A tryptophan near the N-terminus of the target, a Knr4/Smi1-like domain-containing protein from Actinomycetes, is the only aromatic residue of the site. Beside it lie valines and alanines, with acidic side chains around the margins. The binder is a helical miniprotein of 78 residues. Every structure here, and every gain, loss or tie, is a computational estimate rather than a measurement.

Target sequence: MLAVSWRDVVLAVLPSATLAGGASAQAVAAAGERLGAALPEDLAELLRDTGGVRGRDGVAVVWPVERIVRDNLELRADAPSGALLFFGGGDTELVGCVPTDPSCGIVAWQRRTGERRTVATDLADYVTRALAGQNRG

Starting binder: GLSGREERERRRRVRRAIRLAREHYRRARLLVEVAAEAFERAGDDPAALRKIKRKLRFAIVFAFLSRDYTEWAIELLD

Here is the predicted structure of the unmutated complex.
């Protein structure tokens, strides 16, 4: 074994996970430019390796890079979320991180209330928890 | 007791659970070993250290999977 990618990790946790085609380095760099700061390294690597991660029934665990850009720009315009960068979640609760302070871990942000709670220590922990929760019976 | 067919099915499940536990254990161990070797060469290079951290995070994932399959094997033997 010489290398383990995000694809290997995701499929080990949930073999039925759906992965997009990996994002190009150019697409990831362009996303950072549009968002005003480079994406966190672990997220950038995940996007290059997988292009986004969907769990059972197509539930988005990590959005594709184009959605990350689009949805974060819309959210900044509508409702300031502080220093959060969102990469997952749905209509009522978003999942993201604080790029300027990685010690905050991965947070869930309730759109209606603005409340934050820590849900994972880092991206790998979040992806594992999100996918494993779909697999446990 | 169980029929012969039911016993063979139970044995297949136990064998699969143990195989998956072993497989994930080996991957976790190898990732730690590779990270240790890389650390000796990394110096203060931030990119190298970040890659080491990622390997260690992945090793944790595979260690948890190994534990889960081990617990499943124990459950099937009850």
């Amino acid at each position: 074994m010489l290398a383990v990618s995000w694809r290997d990790v995701v499929l080990a946790v949930l073999p039925s996970a759906t992965l997009a085609g990996g994002a190009s380095a150019q697409a990831v760099a362009a996303a950072g430019e549009r968002l005003g700061a480079a994406l966190p390294e672990d997220l950038a690597e995940l996007l290059r390796d997988t292009g986004g991660v969907r769990g059972r029934d197509g539930v988005a665990v990590v959005w594709p890079v184009e959605r990350i850009v689009r949805d974060n720009l819309e959210l900044r315009a509508d409702a300031p979320s502080g220093a959060l960068l969102f990469f997952g979640g749905g209509d009522t609760e978003l999942v993201g991180c604080v790029p300027t302070d990685p010690s905050c871990g991965i947070v869930a942000w309730q759109r209606r209330t603005g409340e934050r709670r820590t849900v994972a220590t880092d991206l790998a922990d979040y992806v594992t928890r999100a996918l494993a929760g779909q697999n446990r019976g | 007791g169980l029929s012969g067919r039911e016993e063979r099915e139970r044995r297949r499940r136990v064998r699969r659970a143990i195989r998956l536990a072993r497989e994930h254990y080996r991957r976790a161990r190898l990732l730690v070993e590779v990270a240790a070797e890389a650390f000796e060469r990394a110096g203060d290079d931030p990119a190298a250290l970040r890659k080491i951290k990622r390997k260690l995070r992945f090793a944790i994932v595979f260690a948890f999977l190994s534990r889960d399959y081990t617990e499943w094997a124990i459950e099937l033997l009850d």

On the binder's second helix, F58, V61, F62 and L65 cover a patch formed by target V4, S5, W6, V9, A12 and V13, while R50, R54, R57 and D68 make salt bridges. L31 joins them from the first helix. Each step is compared with the reference, the best design so far, and its changes carry forward only if the variant becomes the new reference.

The first step changes L to V at position 31, which rests on target V4, and R to H at position 57, which pairs with target D122. The variant behaves as a compromised binder in the prediction. No reliable placement emerges, but a shorter hydrophobic side chain and the loss of a positive charge could both contribute.

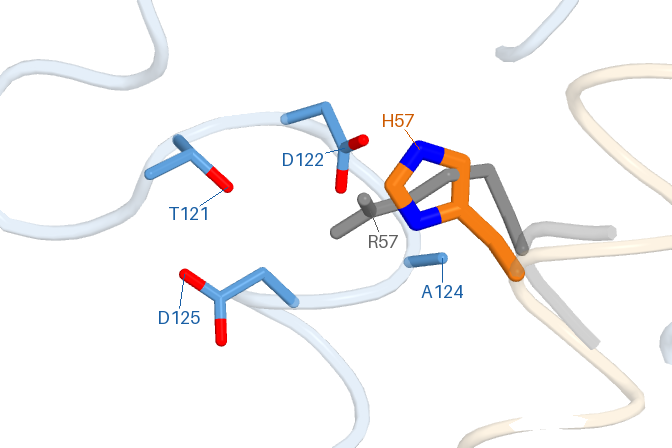
R to H at position 57 near target D122 and A124, with the old side chain gray, the new one orange and target residues blue. Throughout, dashed lines are the polar contacts of just the one model drawn; only those that persist from model to model count as bonds in the text.

Next come R to L at position 27, a first-helix residue that grazes target D8, and D to E at position 68, salt-bridged to target R136. If tested, this pair should come out far ahead, and it becomes the reference. L27 only brushes target L2, E68 has no steady partner, and binder R54 gains a bridge to target D49. These contacts hardly explain so large a gain.

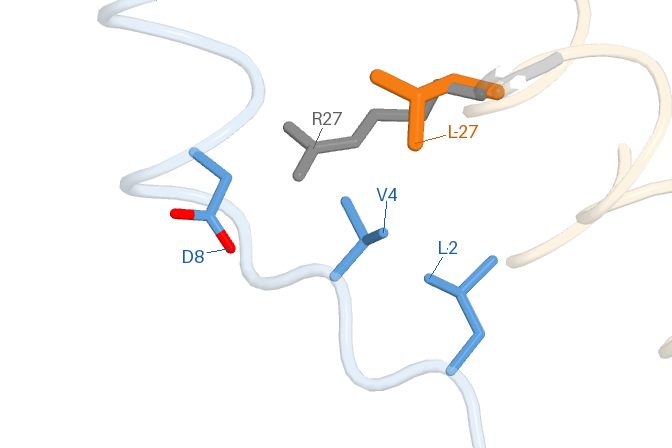
R to L at position 27, with target L2, V4 and D8.

L to F at position 31, now against target L2, is paired with F to E at position 58, which covers target V4, S5, W6 and V9. This is likely a large setback. The complex cannot be modelled with confidence, though burying a carboxylate in a mostly nonpolar patch would presumably be costly.

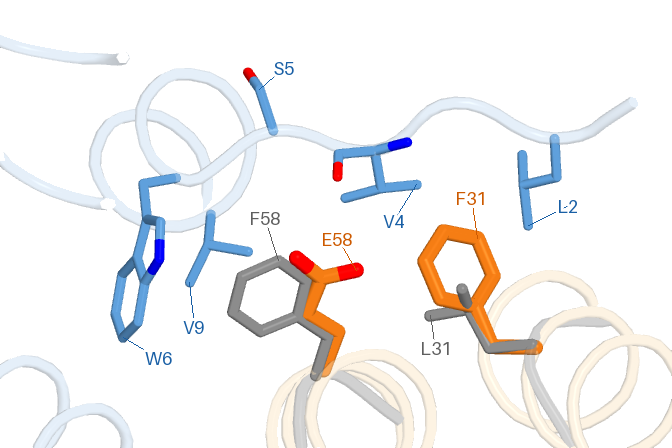
F to E at position 58 and L to F at position 31, laid onto the earlier pose by target L2, V4, W6 and V9.

The fourth step changes L to T at position 27, in light contact with target L2, and I to R at position 60, which has no steady contact. The variant is predicted to be an improved binder and becomes the reference. T27 still brushes L2, while R60 forms a salt bridge with target D122. That added charge pair is the plausible cause, although neither change is tried alone.

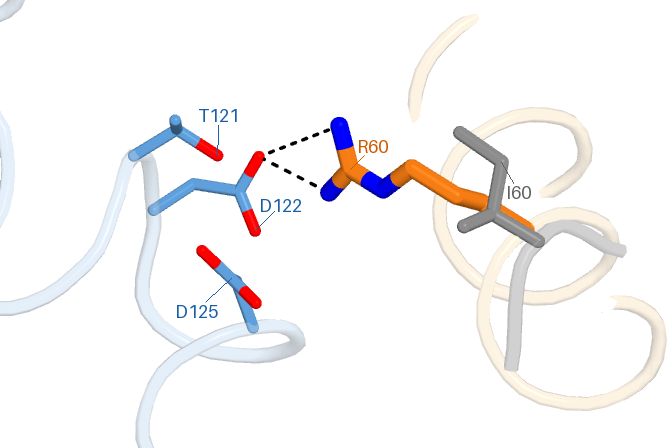
I to R at position 60, with target T121, D122 and D125.

L to F at position 31, which lies on target L2 and V4, now accompanies R to V at position 54, which bridges target E45 and D49. In a test, the variant should fall far behind the reference. Its placement is uncertain; valine cannot keep either bridge, and the larger ring may also fit poorly.

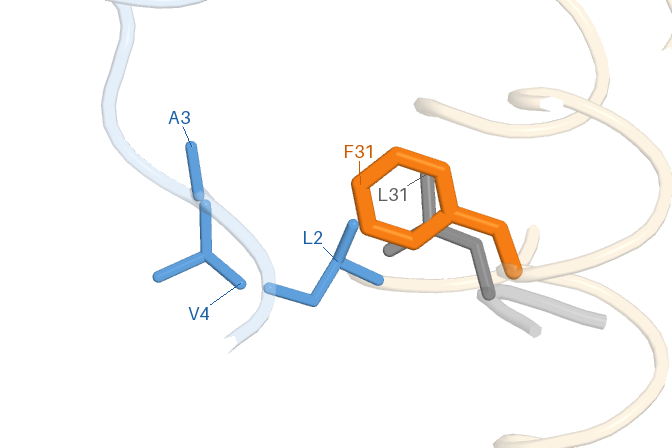
L to F at position 31, with target L2, A3 and V4.

R to T at position 57 and F to T at position 58 replace a partner of target D122 and the ring over target V4, S5, W6 and V9. The pair is likely a setback. T57 merely grazes target D122 and A124, and T58 reaches only V4. Binder R54 picks up target W6 but loses D49. Threonine seems too short to do either job.

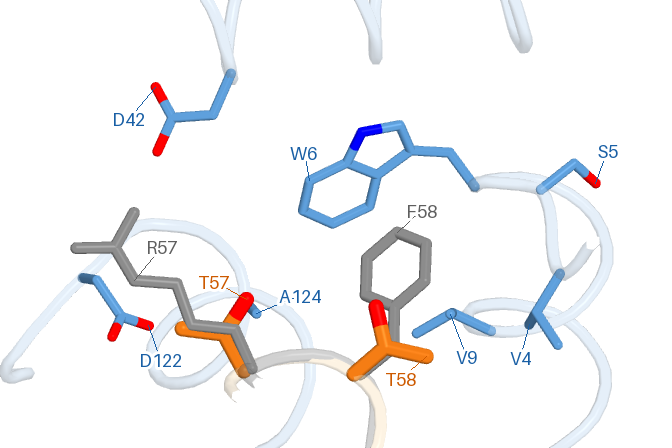
R to T at position 57 and F to T at position 58, with target V4, W6, V9 and D122.

The seventh step combines L to F at position 31, on target L2 and V4, with F to H at position 64, on target T128 and A132. The modelled variant is a severely compromised binder. F31 keeps its neighbors, but the binder shifts: H64 hydrogen-bonds to target D122, and binder R57 leaves D122 for target E45. Histidine may favor this displaced arrangement, though F31, present in two earlier large losses, is also suspect.

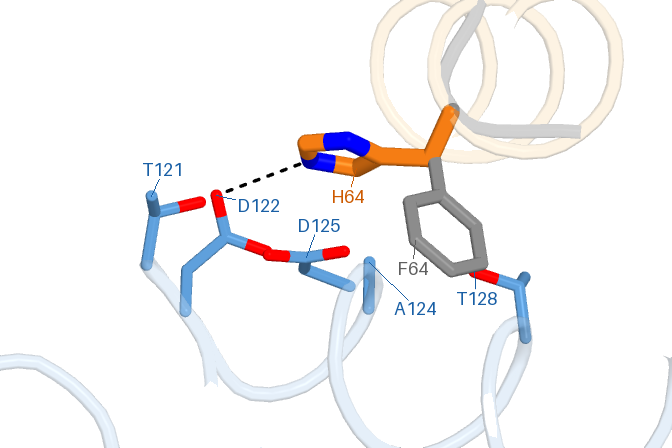
F to H at position 64, with the old binder laid onto the new pose near target D122, D125 and T128.

R to K at position 54 alters the partner of target E45 and D49, and F to M at position 58 alters the cover of the target's W6 patch. If tested, these changes should leave the design far behind. No dependable pose is found. Charge and hydrophobicity are conserved, so the shape of the guanidinium group, the ring or both probably matters.

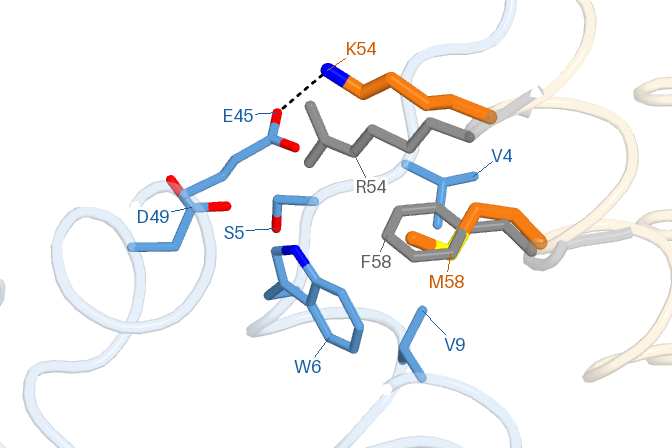
R to K at position 54 and F to M at position 58, with target W6, V9, E45 and D49.

F to R at position 62, seated on target V4, V9 and A12, comes with E to L at position 68, which skims target R136. This is likely a major setback. The model settles on no clear complex, perhaps because arginine brings charge onto a nonpolar surface.

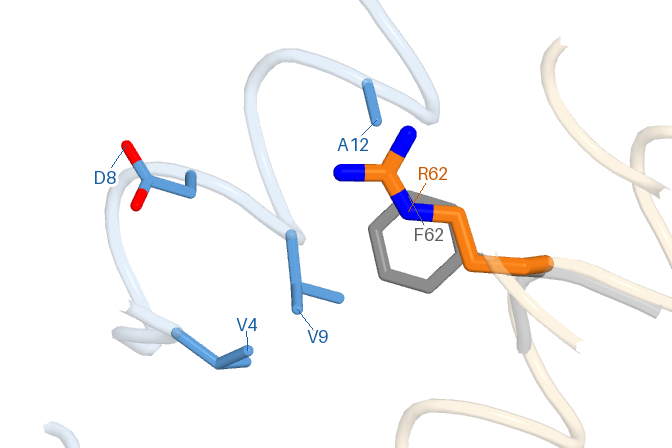
F to R at position 62, with target V4, D8, V9 and A12.

The tenth step changes both residues bridging target D122: R to D at position 57 and R to F at position 60. The computed result is a much weaker binder. D57 puts a negative charge close to D122, and F60 finds no steady partner. Repulsion has probably replaced attraction.

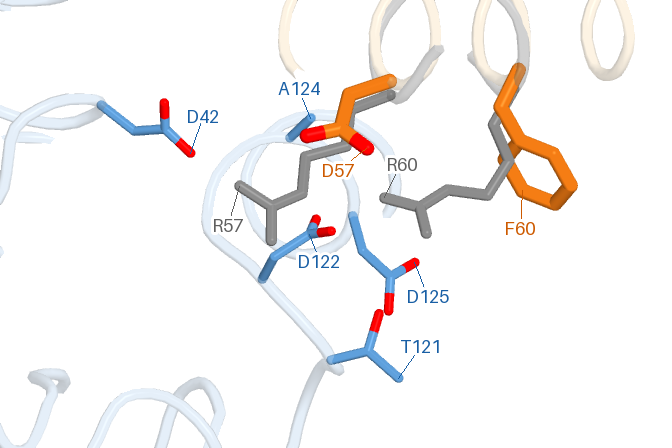
R to D at position 57 and R to F at position 60, with target D42, D122 and D125.

V to S at position 34, which lacks a steady contact, is joined by R to Q at position 57, bridged to target D122. If tested, the variant should come out ahead, and it becomes the reference. S34 stays free, while Q57 lies against D122 and hydrogen-bonds to it. Binder R50 loses its packing with target E41, and R54 its bridge to target D49. A neutral donor may suffice while R60 supplies the charge, but the source of the gain is unclear.

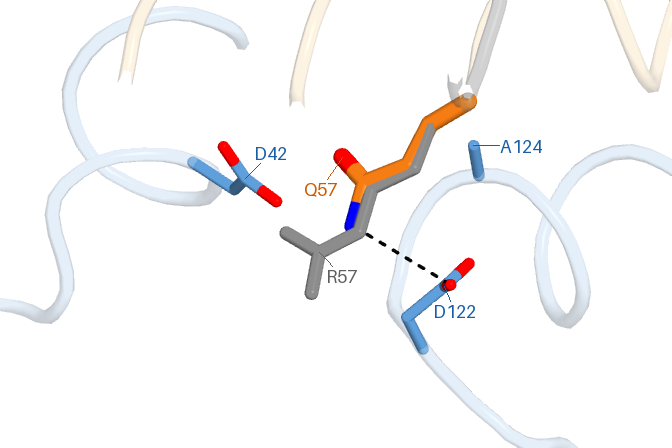
R to Q at position 57, with target D42, D122 and A124.

E to R at position 7, with no lasting target contact, accompanies F to Y at position 58, on the target's W6 patch. The combination is likely a setback. R7 remains unengaged, and Y58 keeps the ring's contacts and adds a hydrogen bond to W6. Binder R54 moves its packing from target E45 to D42. The new bond may not repay the cost of stripping water from the hydroxyl.

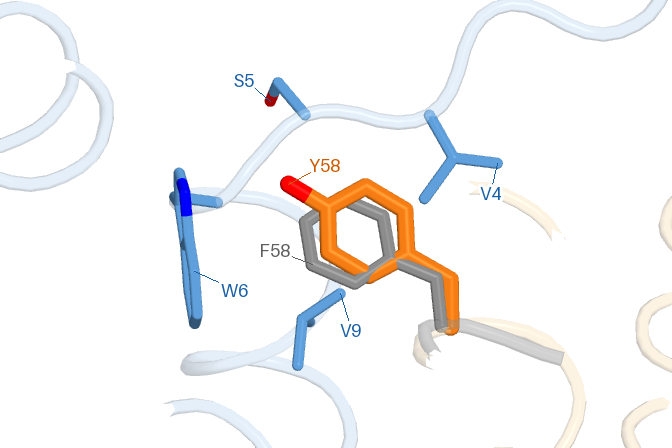
F to Y at position 58, with target V4, S5, W6 and V9.

The thirteenth step changes L to Q at position 30, against target M1, and R to S at position 50, now without a steady partner. The variant is predicted to bind about as well as the reference. Q30 lies on target L2 and S50 hydrogen-bonds to target E41, suggesting that these peripheral contacts are readily exchanged.

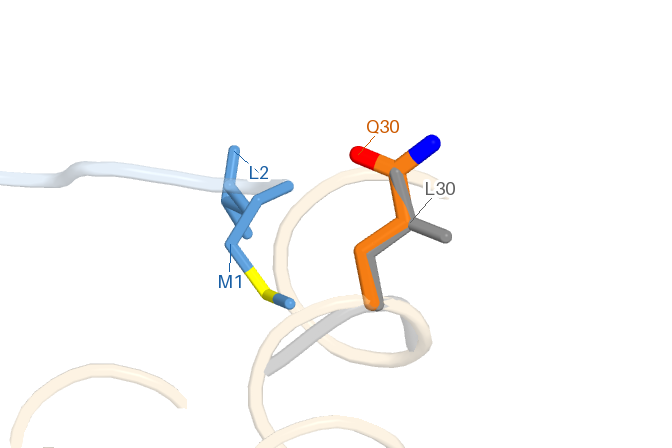
L to Q at position 30, with target M1 and L2.

S to F at position 34, clear of the target, is paired with F to Y at position 64, on target T128 and A132. A test should find this variant level with the reference. F34 reaches target M1 and L2 with no evident net benefit, and Y64 keeps both contacts. This edge apparently has room for a hydroxyl.

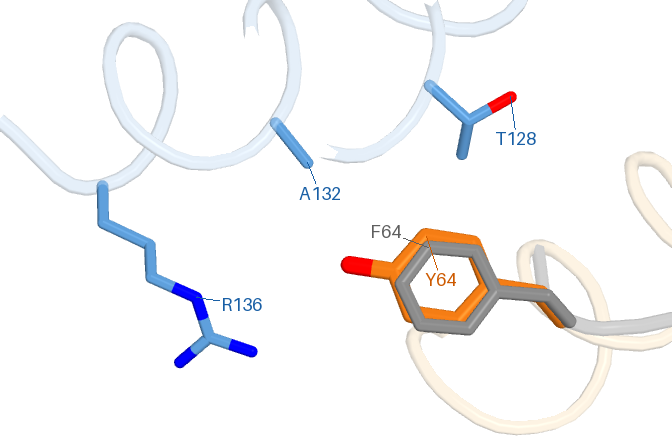
F to Y at position 64, with target T128, A132 and R136.

A to L at position 63, which has no steady partner, comes with E to N at position 68, in faint contact with target R136. This is likely a wash. Neither new side chain engages the target, so there is probably little to gain or lose.

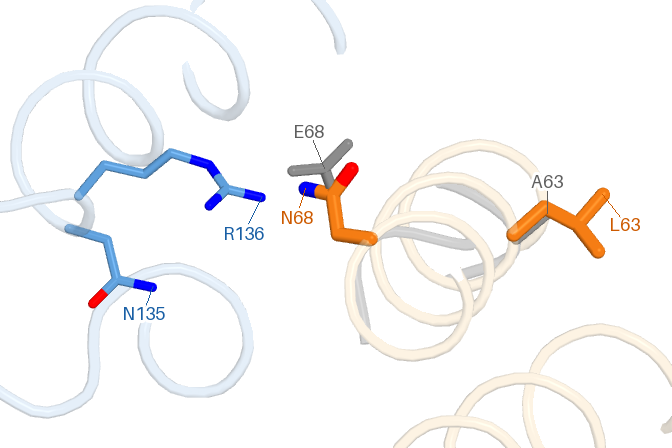
A to L at position 63 and E to N at position 68, with target N135 and R136.

The sixteenth step changes Q to R at position 57, hydrogen-bonded to target D122, and F to Y at position 62, on target V4, V9 and A12. In the model, the variant behaves as the reference's equal. R57 bridges target D42 and D122, binder R54 regains target D49, and Y62 preserves the ring's contacts. Extra salt bridges need not help, possibly because water competes for exposed charges.

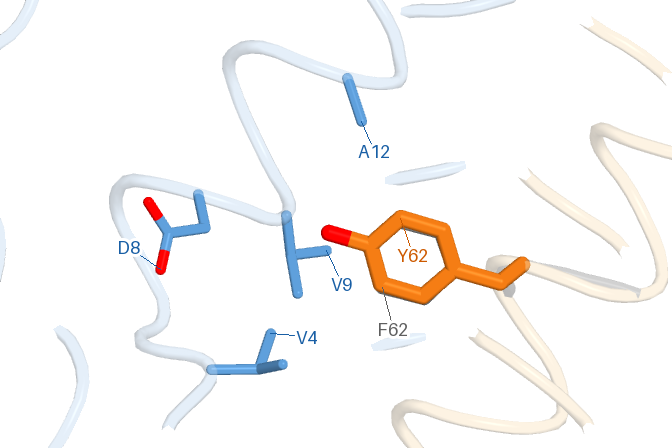
F to Y at position 62, with target V4, D8, V9 and A12.

T to D at position 27, now grazing target V4, accompanies F to H at position 62, over target V4, V9 and A12. If tested, the pair should trail the reference by a wide margin. D27 lies on target L2, H62 touches only target A3, and binder L31 loses V4. The smaller, more polar ring seems unable to hold the patch, though the aspartate may share the blame.

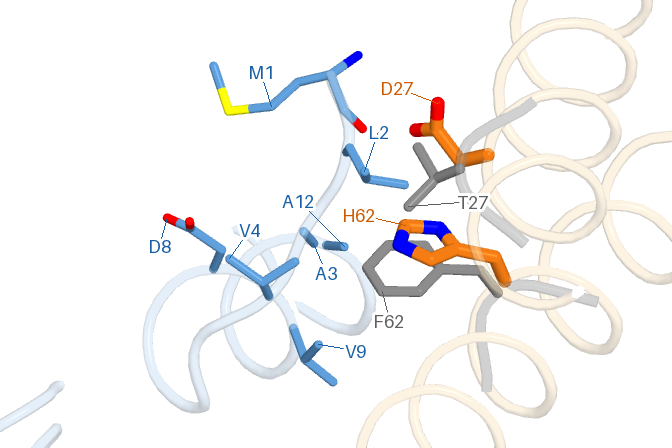
T to D at position 27 and F to H at position 62, with target L2, A3, V4, V9 and A12.

Q to N at position 57 shortens a partner of target D122, while F to L at position 58 replaces the ring on target V4, S5, W6 and V9. This is likely a large setback. No trustworthy pose results. Asparagine may fall short of D122, and leucine lacks the broad, flat face of phenylalanine.

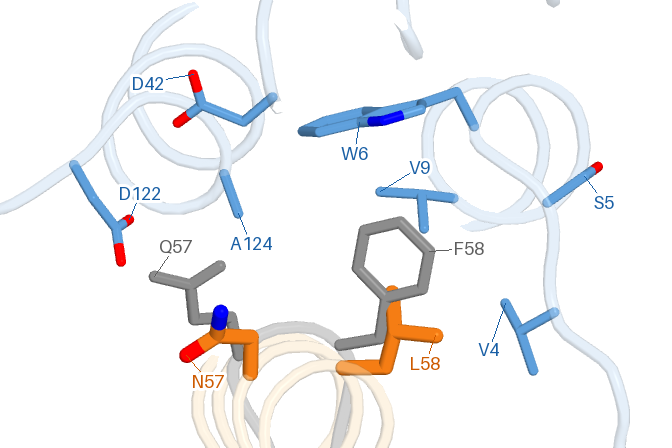
Q to N at position 57 and F to L at position 58, with target V4, W6, V9 and D122.

The best design overall is the reference set at the eleventh step. It differs from the start by T27, S34, Q57, R60 and E68, has a confidently modelled interface, and is predicted to bind far better.

Final binder: GLSGREERERRRRVRRAIRLAREHYRTARLLVESAAEAFERAGDDPAALRKIKRKLQFARVFAFLSREYTEWAIELLD

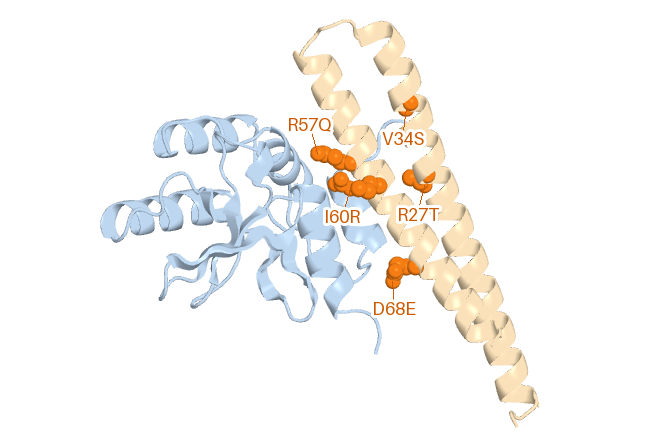
The whole final complex, with the target pale blue, the binder pale orange and side chains that differ from the start as orange spheres.

The predictions favor a hydrophobic helix face over target V4, W6, V9, A12 and V13, supplied by binder F58, V61, F62 and L65 and flanked by L31. They prefer phenylalanine at 58 and leucine at 31: every variant replacing either fares worse, although each carries a second change. Position 62 accepts phenylalanine or tyrosine, as does position 64 over target T128 and A132.

At the acidic margin, they favor arginine at 54 for target E45, and arginine at 60 with glutamine or arginine at 57 for target D122. Binder positions 30, 34, 50 and 63 appear more forgiving. The features to avoid are charged or small polar side chains on the nonpolar patch, histidine in place of the interface phenylalanines, a bulky ring at 31, and negative charge facing target D122.